# A nanobody against the strand edge of an autophagy-related protein

A leucine on an exposed β-strand is the most distinctive residue of this site on the target, an autophagy-related protein, because it offers its backbone to a partner chain. Around it lie hydrophobic side chains and a rim rich in lysine and arginine. All structures and effects on binding described here came from computational prediction, and none from a laboratory test.

Target sequence: MKSSFKSEYPFEKRKAEAERISQKFQNRIPVICEKVEKSDVPDIDKRKYLVPGDLTVGQFVYVIRKRIMLPPEKAIFIFVNDTLPPTASLMSAVYQEHKDKDGFLYVTYSGENTFGSNTFQF

Starting nanobody: QVQLQESGGGLVQAGGSLRLSCAASRSISSDYELNWYRQPPGMQRELVATIILGVITIYADSVKGRFTISRDRARNTVYLQMNSLKPEDTGVYYCNAQSLFDGPWGEDDYWGQGTQVTVSS

Residues were numbered sequentially along each chain, without an antibody numbering scheme. In the starting model, the nanobody's CDR3 formed backbone hydrogen bonds with target Lys48 and Leu50. CDR2 lay against target Pro52 and the helix carrying Tyr62, while CDR1 made salt bridges to target Arg28 and Arg67. Every swap was made in the binder, on the best design so far.

## The CDR3 tryptophan and the CDR2 patch

p.Trp105Phe was predicted to have no appreciable effect on binding. The CDR3 tryptophan had packed against target Tyr9, Glu17 and Lys48, whereas the smaller phenylalanine held no stable contact. The indole therefore seemed to contribute little in this background, and the starting design was retained.

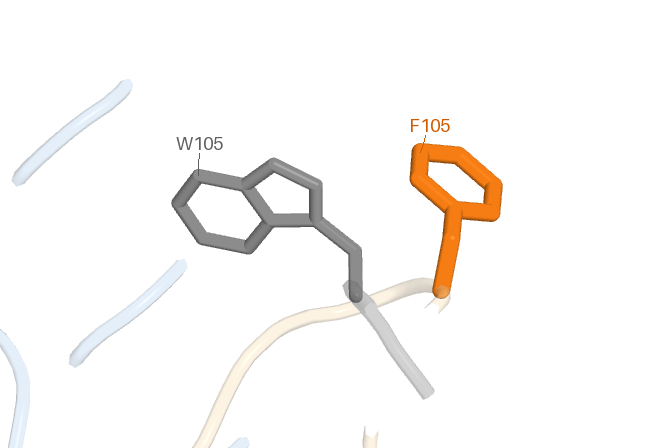
The p.Trp105Phe swap, with the old binder laid onto the new pose and no target residue near enough to draw; close-ups show old side chains in gray, new ones in orange and target residues in blue. These views use one predicted model apiece and draw its polar contacts as dashes; the text follows the consensus of the predictions, so the two can differ.

The p.Ile52Phe variant was expected to bind less avidly than the best design so far. In CDR2, Ile52 had rested on target Pro52, but with phenylalanine the complex could not be modelled reliably. A rigid ring may have been too bulky for this spot, and isoleucine stayed.

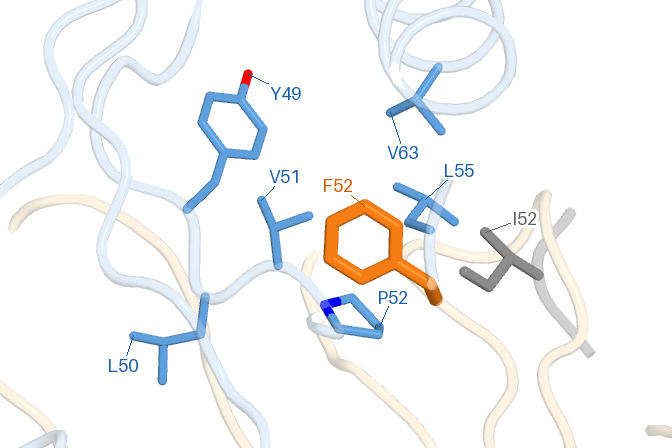
The p.Ile52Phe swap beside target Tyr49, Leu50, Val51, Pro52, Leu55 and Val63.

For p.Leu53Gln + p.Ile58Leu, the computed result was no change from the best design so far. Glutamine at binder position 53 met target Tyr62, Val63 and Lys66 just as leucine had, perhaps through its methylene groups. Binder Leu58 kept the contacts with target Pro52 and Asp54 but lost Leu55. This CDR2 pair was tolerated but not adopted.

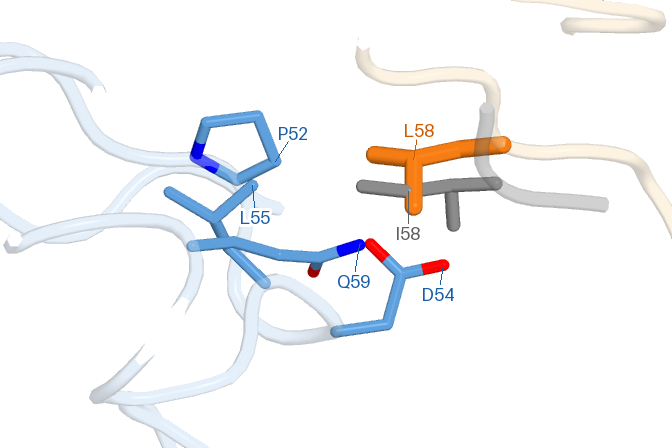
The p.Ile58Leu swap with target Pro52, Asp54, Leu55 and Gln59.

p.Ile56Tyr weakened predicted binding and was discarded. Binder Ile56 had lain against Gln59 and Tyr62 on the target helix, and the tyrosine variant had no dependable placement. A compact aliphatic group plausibly fitted that surface better than a long ring with a polar tip.

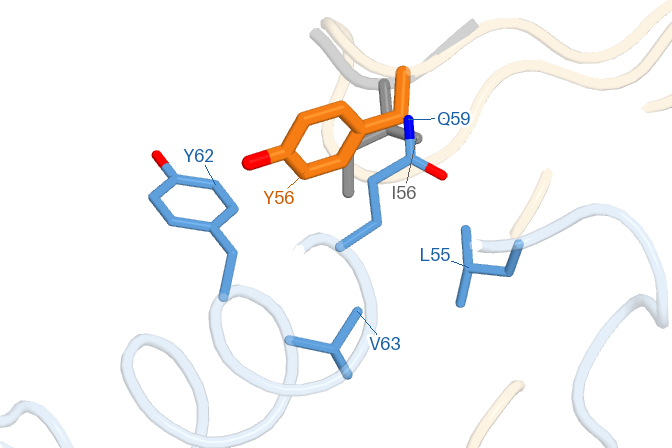
The p.Ile56Tyr swap among target Leu55, Gln59, Tyr62 and Val63.

The p.Ile58Val + p.Phe101Leu variant was likewise modelled as binding less avidly than the best design so far. Binder Ile58 had covered target Pro52, Asp54 and Leu55, and Phe101 in CDR3 had packed against target Lys46, Tyr49 and Arg67. Both swaps reduced side-chain size, but the resulting pose was uncertain and neither could be blamed alone. Both were dropped.

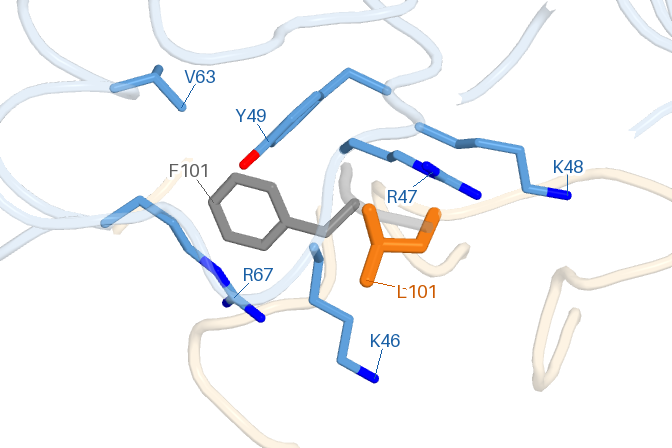
The p.Phe101Leu swap with target Lys46, Arg47, Lys48, Tyr49, Val63 and Arg67.

## The basic rim and the strand pairing

Against the target, p.Asn35Ser registered as no predicted change. Asn35 in CDR1 had only grazed target Arg28, so a shorter polar residue probably had little to lose. The variant's binding geometry was doubtful, however, and it was not kept.

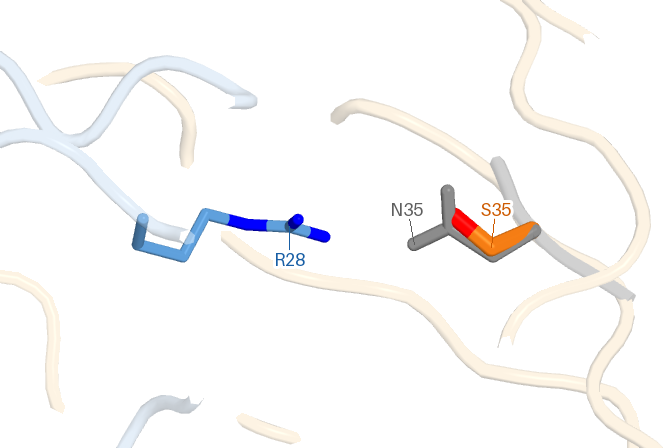
The p.Asn35Ser swap near target Arg28.

p.Asp108Arg had essentially no effect on computed binding and was set aside. The CDR3 aspartate had been at the limit of contact with target Lys24. Reversing the charge near a lysine might ordinarily cause repulsion, but without a trustworthy pose the arginine's surroundings remained unknown.

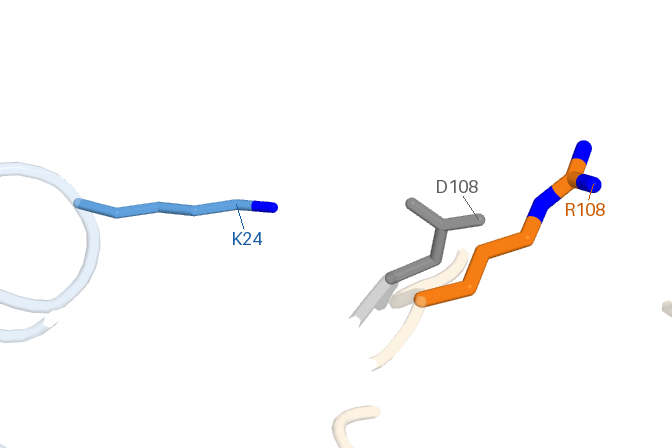
The p.Asp108Arg swap near target Lys24.

The p.Leu100Gly variant was predicted to bind less avidly than the best design so far. Binder Leu100 had formed a main-chain hydrogen bond with target Leu50, and the glycine variant could not be positioned with confidence. Glycine can make the same bond, so the cost may have come from greater flexibility or the loss of a hydrophobic side chain. Leucine was retained.

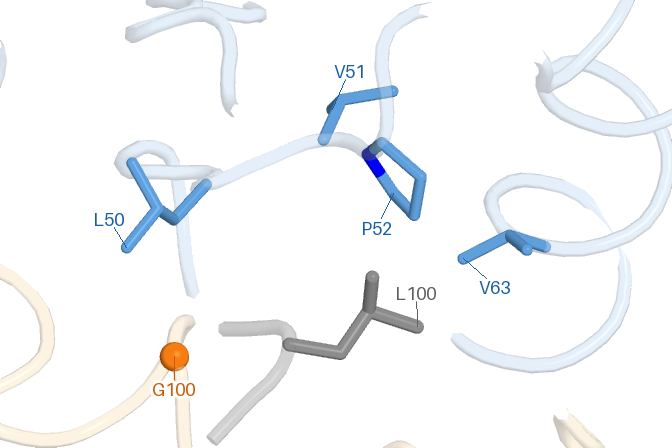
The p.Leu100Gly swap beside target Leu50, Val51, Pro52 and Val63.

The CDR3 pair p.Gln98Ile + p.Trp105Leu amounted to no change in the prediction and was not carried forward. Isoleucine packed on target Phe25 as glutamine had. Leucine at binder position 105, like phenylalanine earlier, failed to maintain the tryptophan's contacts with target Tyr9, Glu17 and Lys48, again suggesting that they were dispensable here.

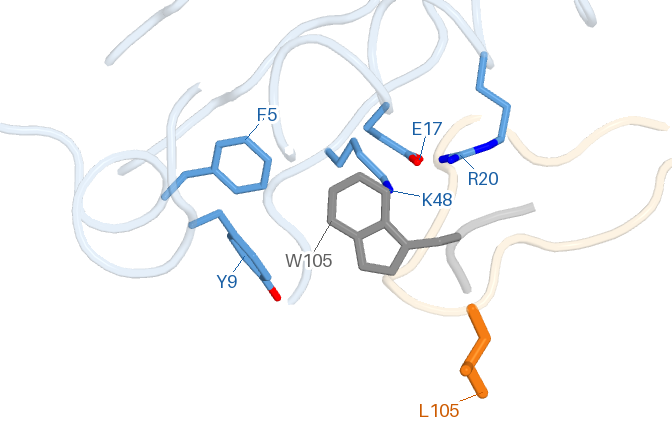
The p.Trp105Leu swap with target Phe5, Tyr9, Glu17, Arg20 and Lys48.

p.Asn35Asp left predicted binding about the same. The aspartate turned a marginal contact with target Arg28 into a salt bridge. Binder Gln98 also gained a hydrogen bond to that arginine, and binder Asp109 reached target Phe25. These additions brought no evident benefit, possibly because exposed charges must give up water to pair, and asparagine stayed.

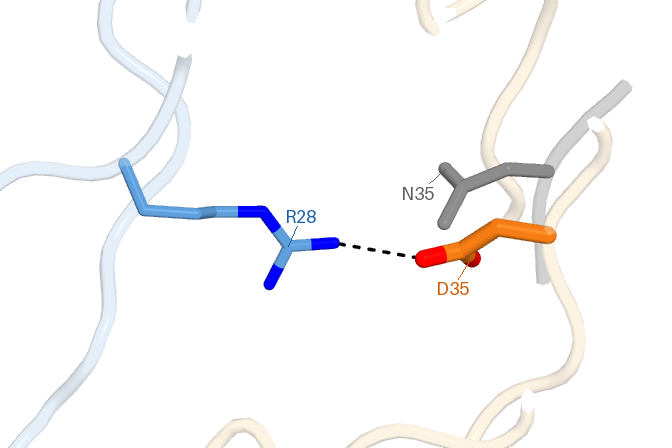
The p.Asn35Asp swap next to target Arg28.

## CDR2 along the target helix

The p.Ile56Thr variant was expected to bind less avidly than the best design so far and was rejected. No reliable pose replaced the isoleucine's packing on target Gln59 and Tyr62. Threonine preserves β-branching but is smaller and carries a hydroxyl, so branching alone appeared insufficient.

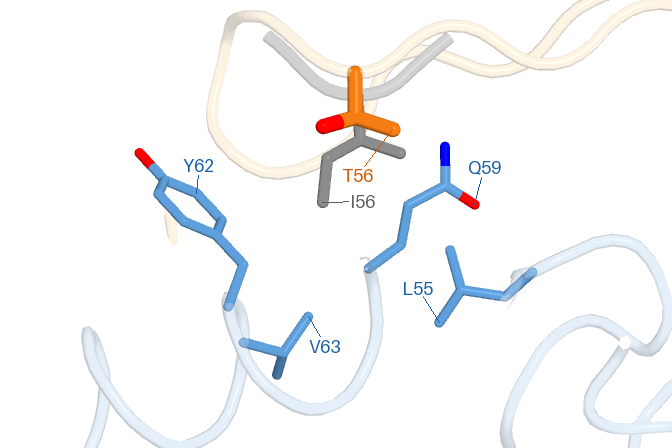
The p.Ile56Thr swap among target Leu55, Gln59, Tyr62 and Val63.

In the model, p.Thr57Tyr + p.Ile58Thr was a regression from the best design so far. Binder Thr57 had merely brushed target Gln59, while Ile58 had covered target Pro52, Asp54 and Leu55. The variant's placement was unresolved, and either the added bulk at 57 or the polarity at 58 could have been responsible. Neither swap was kept.

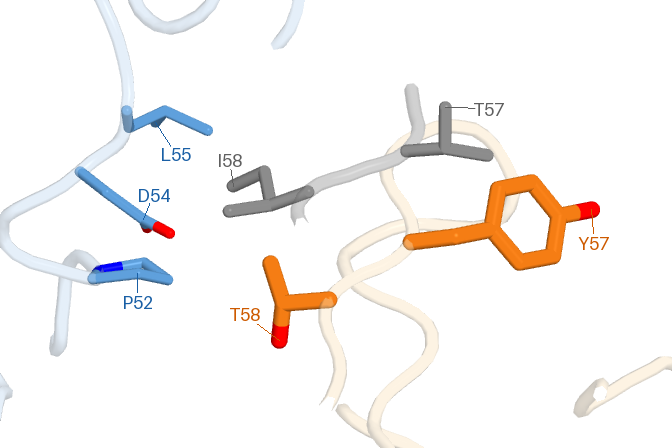
The p.Thr57Tyr + p.Ile58Thr swaps with target Pro52, Asp54 and Leu55.

p.Ile56Gln reduced computed binding and was also discarded. With a flexible amide replacing the isoleucine that had met target Gln59 and Tyr62, no convincing complex emerged. Tyrosine, threonine and glutamine all introduced a polar group, and together they implied a preference for a medium-sized, nonpolar side chain at this position.

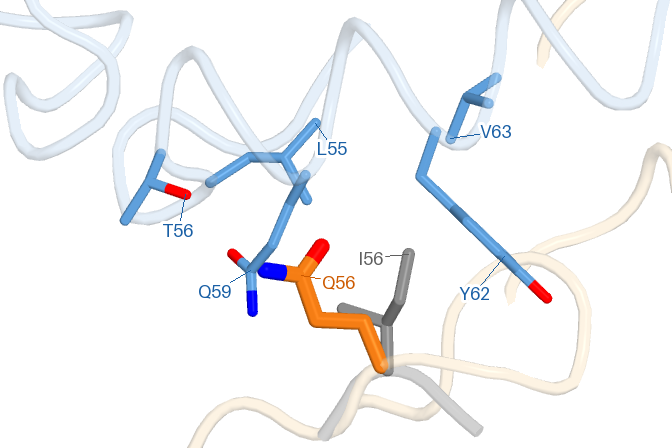
The p.Ile56Gln variant laid onto the earlier design's pose, with target Leu55, Thr56, Gln59, Tyr62 and Val63.

## CDR3 and CDR1 around the target strand

The p.Ile58Leu + p.Asp102Ala variant was predicted to bind more avidly and became the best design so far. Binder Leu58 again touched target Pro52 and Asp54 but not Leu55. In CDR3, Ala102 gave up the aspartate's salt bridge to target Lys48, preserved the backbone hydrogen bond and packing there, and added packing on target Leu50. Binder Glu107 also gained a salt bridge to target Lys24 and contact with Phe25.

A methyl group may have suited the neighbourhood of target Leu50 better than a carboxylate. The leucine swap had earlier been part of a neutral pair, but neither swap was tested alone, so the gain belonged to the combination.

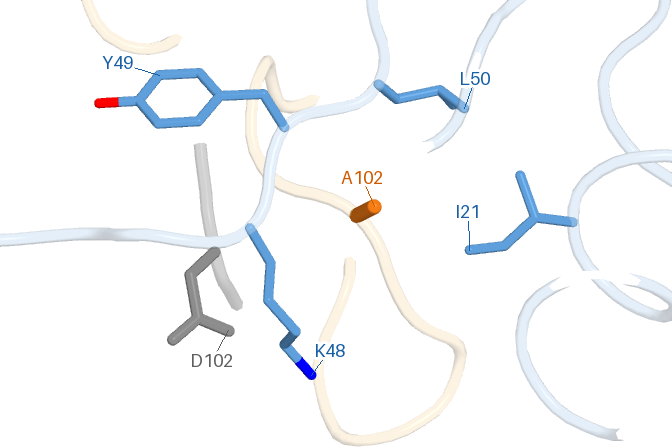
The p.Asp102Ala swap, with the old binder laid onto the new pose, beside target Ile21, Lys48, Tyr49 and Leu50.

Relative to this new design, p.Phe101Ser + p.Pro104Phe was computed as no change. Binder Phe101 had by then been packing only on target Lys46, whereas serine touched Lys46 and Tyr49 and hydrogen-bonded to Arg67. Binder Pro104 had skimmed target Glu17, and phenylalanine there found no lasting partner. Binder Asp31 gained packing on target Arg67, while Glu107 lost its contacts with target Lys24 and Phe25. Gains and losses may have cancelled, and the pair was not adopted.

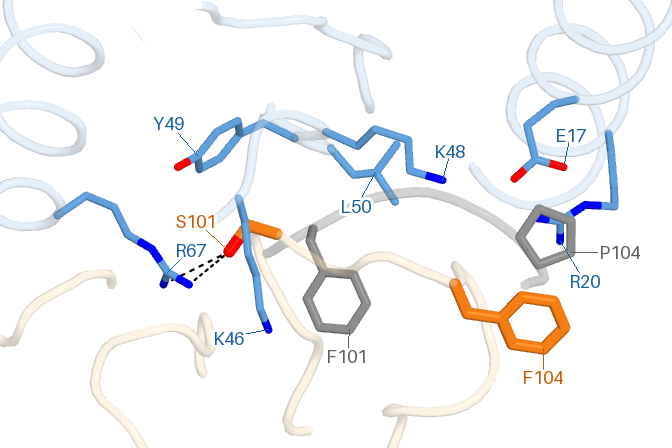
The p.Phe101Ser + p.Pro104Phe swaps with target Glu17, Arg20, Lys46, Lys48, Tyr49, Leu50 and Arg67.

p.Phe101Ile improved predicted binding and was carried forward. Where phenylalanine had reached only target Lys46, isoleucine packed against Lys46, Tyr49 and Arg67, and the adjacent binder Leu100 gained contact with target Val51. A compact β-branched residue, which favours an extended backbone, may have seated the paired segment better. Leucine and serine had been tried here only alongside other swaps, so they offered no clean comparison.

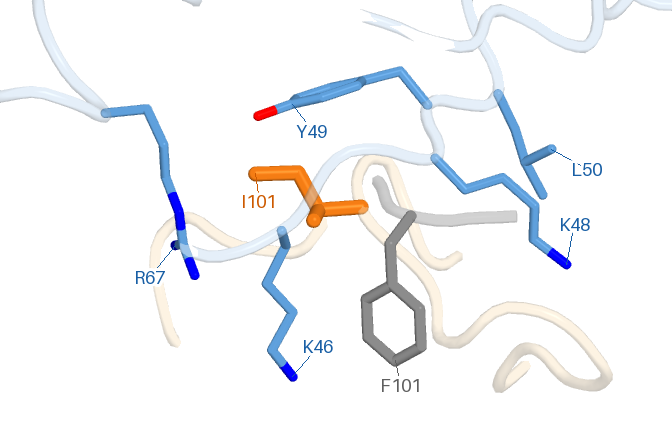
The p.Phe101Ile swap with target Lys46, Lys48, Tyr49, Leu50 and Arg67.

The p.Ser99Pro variant was expected to bind more avidly than the best design so far, which it replaced. Serine had made only glancing contact with target Leu50, whereas proline packed on target Phe25. Binder Asp108 took over the salt bridge to target Lys24 from Glu107, which also left Phe25. Proline plausibly supplied a nonpolar face for the aromatic ring while stiffening CDR3 just before the strand pairing.

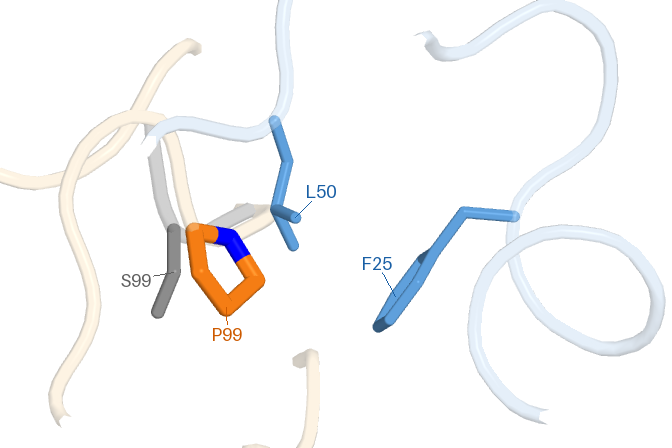
The p.Ser99Pro swap beside target Phe25 and Leu50.

Against the target, p.Glu33Ile was a predicted improvement on the best design so far and was retained. The CDR1 glutamate had formed a salt bridge with target Arg28, while isoleucine only lightly touched Arg28 and Pro52. Binder Asp31 gained a salt bridge to target Lys46, and binder Gln98 a hydrogen bond to target Arg28. The isoleucine's own contacts did not explain the gain, which may have reflected adjustment of the surrounding loops.

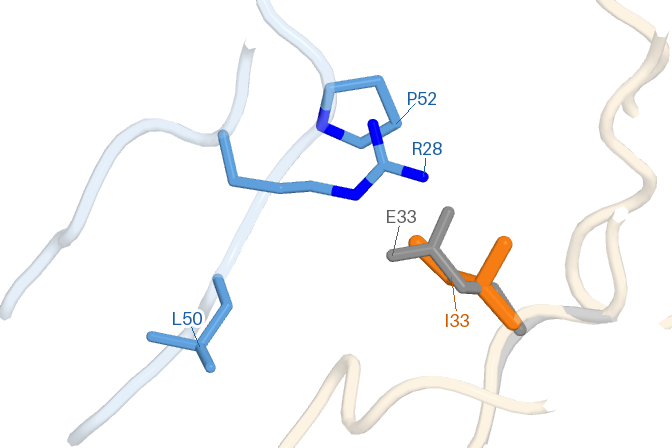
The p.Glu33Ile swap with target Arg28, Leu50 and Pro52.

## The whole interface

The best design overall carried p.Glu33Ile + p.Ile58Leu + p.Ser99Pro + p.Phe101Ile + p.Asp102Ala. It was predicted to bind far better than the starting nanobody, and its interface was modelled with confidence.

Final nanobody: QVQLQESGGGLVQAGGSLRLSCAASRSISSDYILNWYRQPPGMQRELVATIILGVITLYADSVKGRFTISRDRARNTVYLQMNSLKPEDTGVYYCNAQPLIAGPWGEDDYWGQGTQVTVSS

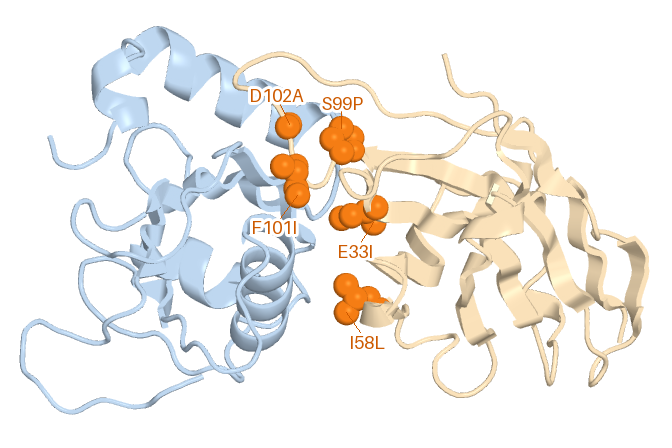
The whole final complex, with the target in pale blue, the binder in pale orange and side chains that differ from the start as orange spheres.

The predictions favoured a CDR3 that paired its backbone with target Lys48 and Leu50 and carried nonpolar side chains along that stretch. These were Pro99 against target Phe25, Leu100 against Val51, Ile101 against Lys46, Tyr49 and Arg67, and a small Ala102, although the alanine was assessed only together with Leu58. In CDR2 they favoured medium-sized aliphatic residues, with binder Ile52 and Leu58 at target Pro52 and binder Ile56 on target Gln59 and Tyr62. Binder positions 53 and 105 appeared more permissive in the starting background.

Acidic residues met the basic rim in the final model, with binder Asp31 pairing with target Lys46 and Arg67, Glu107 with Arg20 and Lys48, and Asp108 with Lys24. Salt bridges were nevertheless a poor guide, since adding one to target Arg28 changed little and a swap that removed one improved predicted binding. That arginine was ultimately served by hydrogen bonds from the neutral binder residues Asn35 and Gln98. The predictions argued against phenylalanine at binder position 52, polar groups at 56 and glycine at 100, and, less certainly, against shrinking the side chain at 58.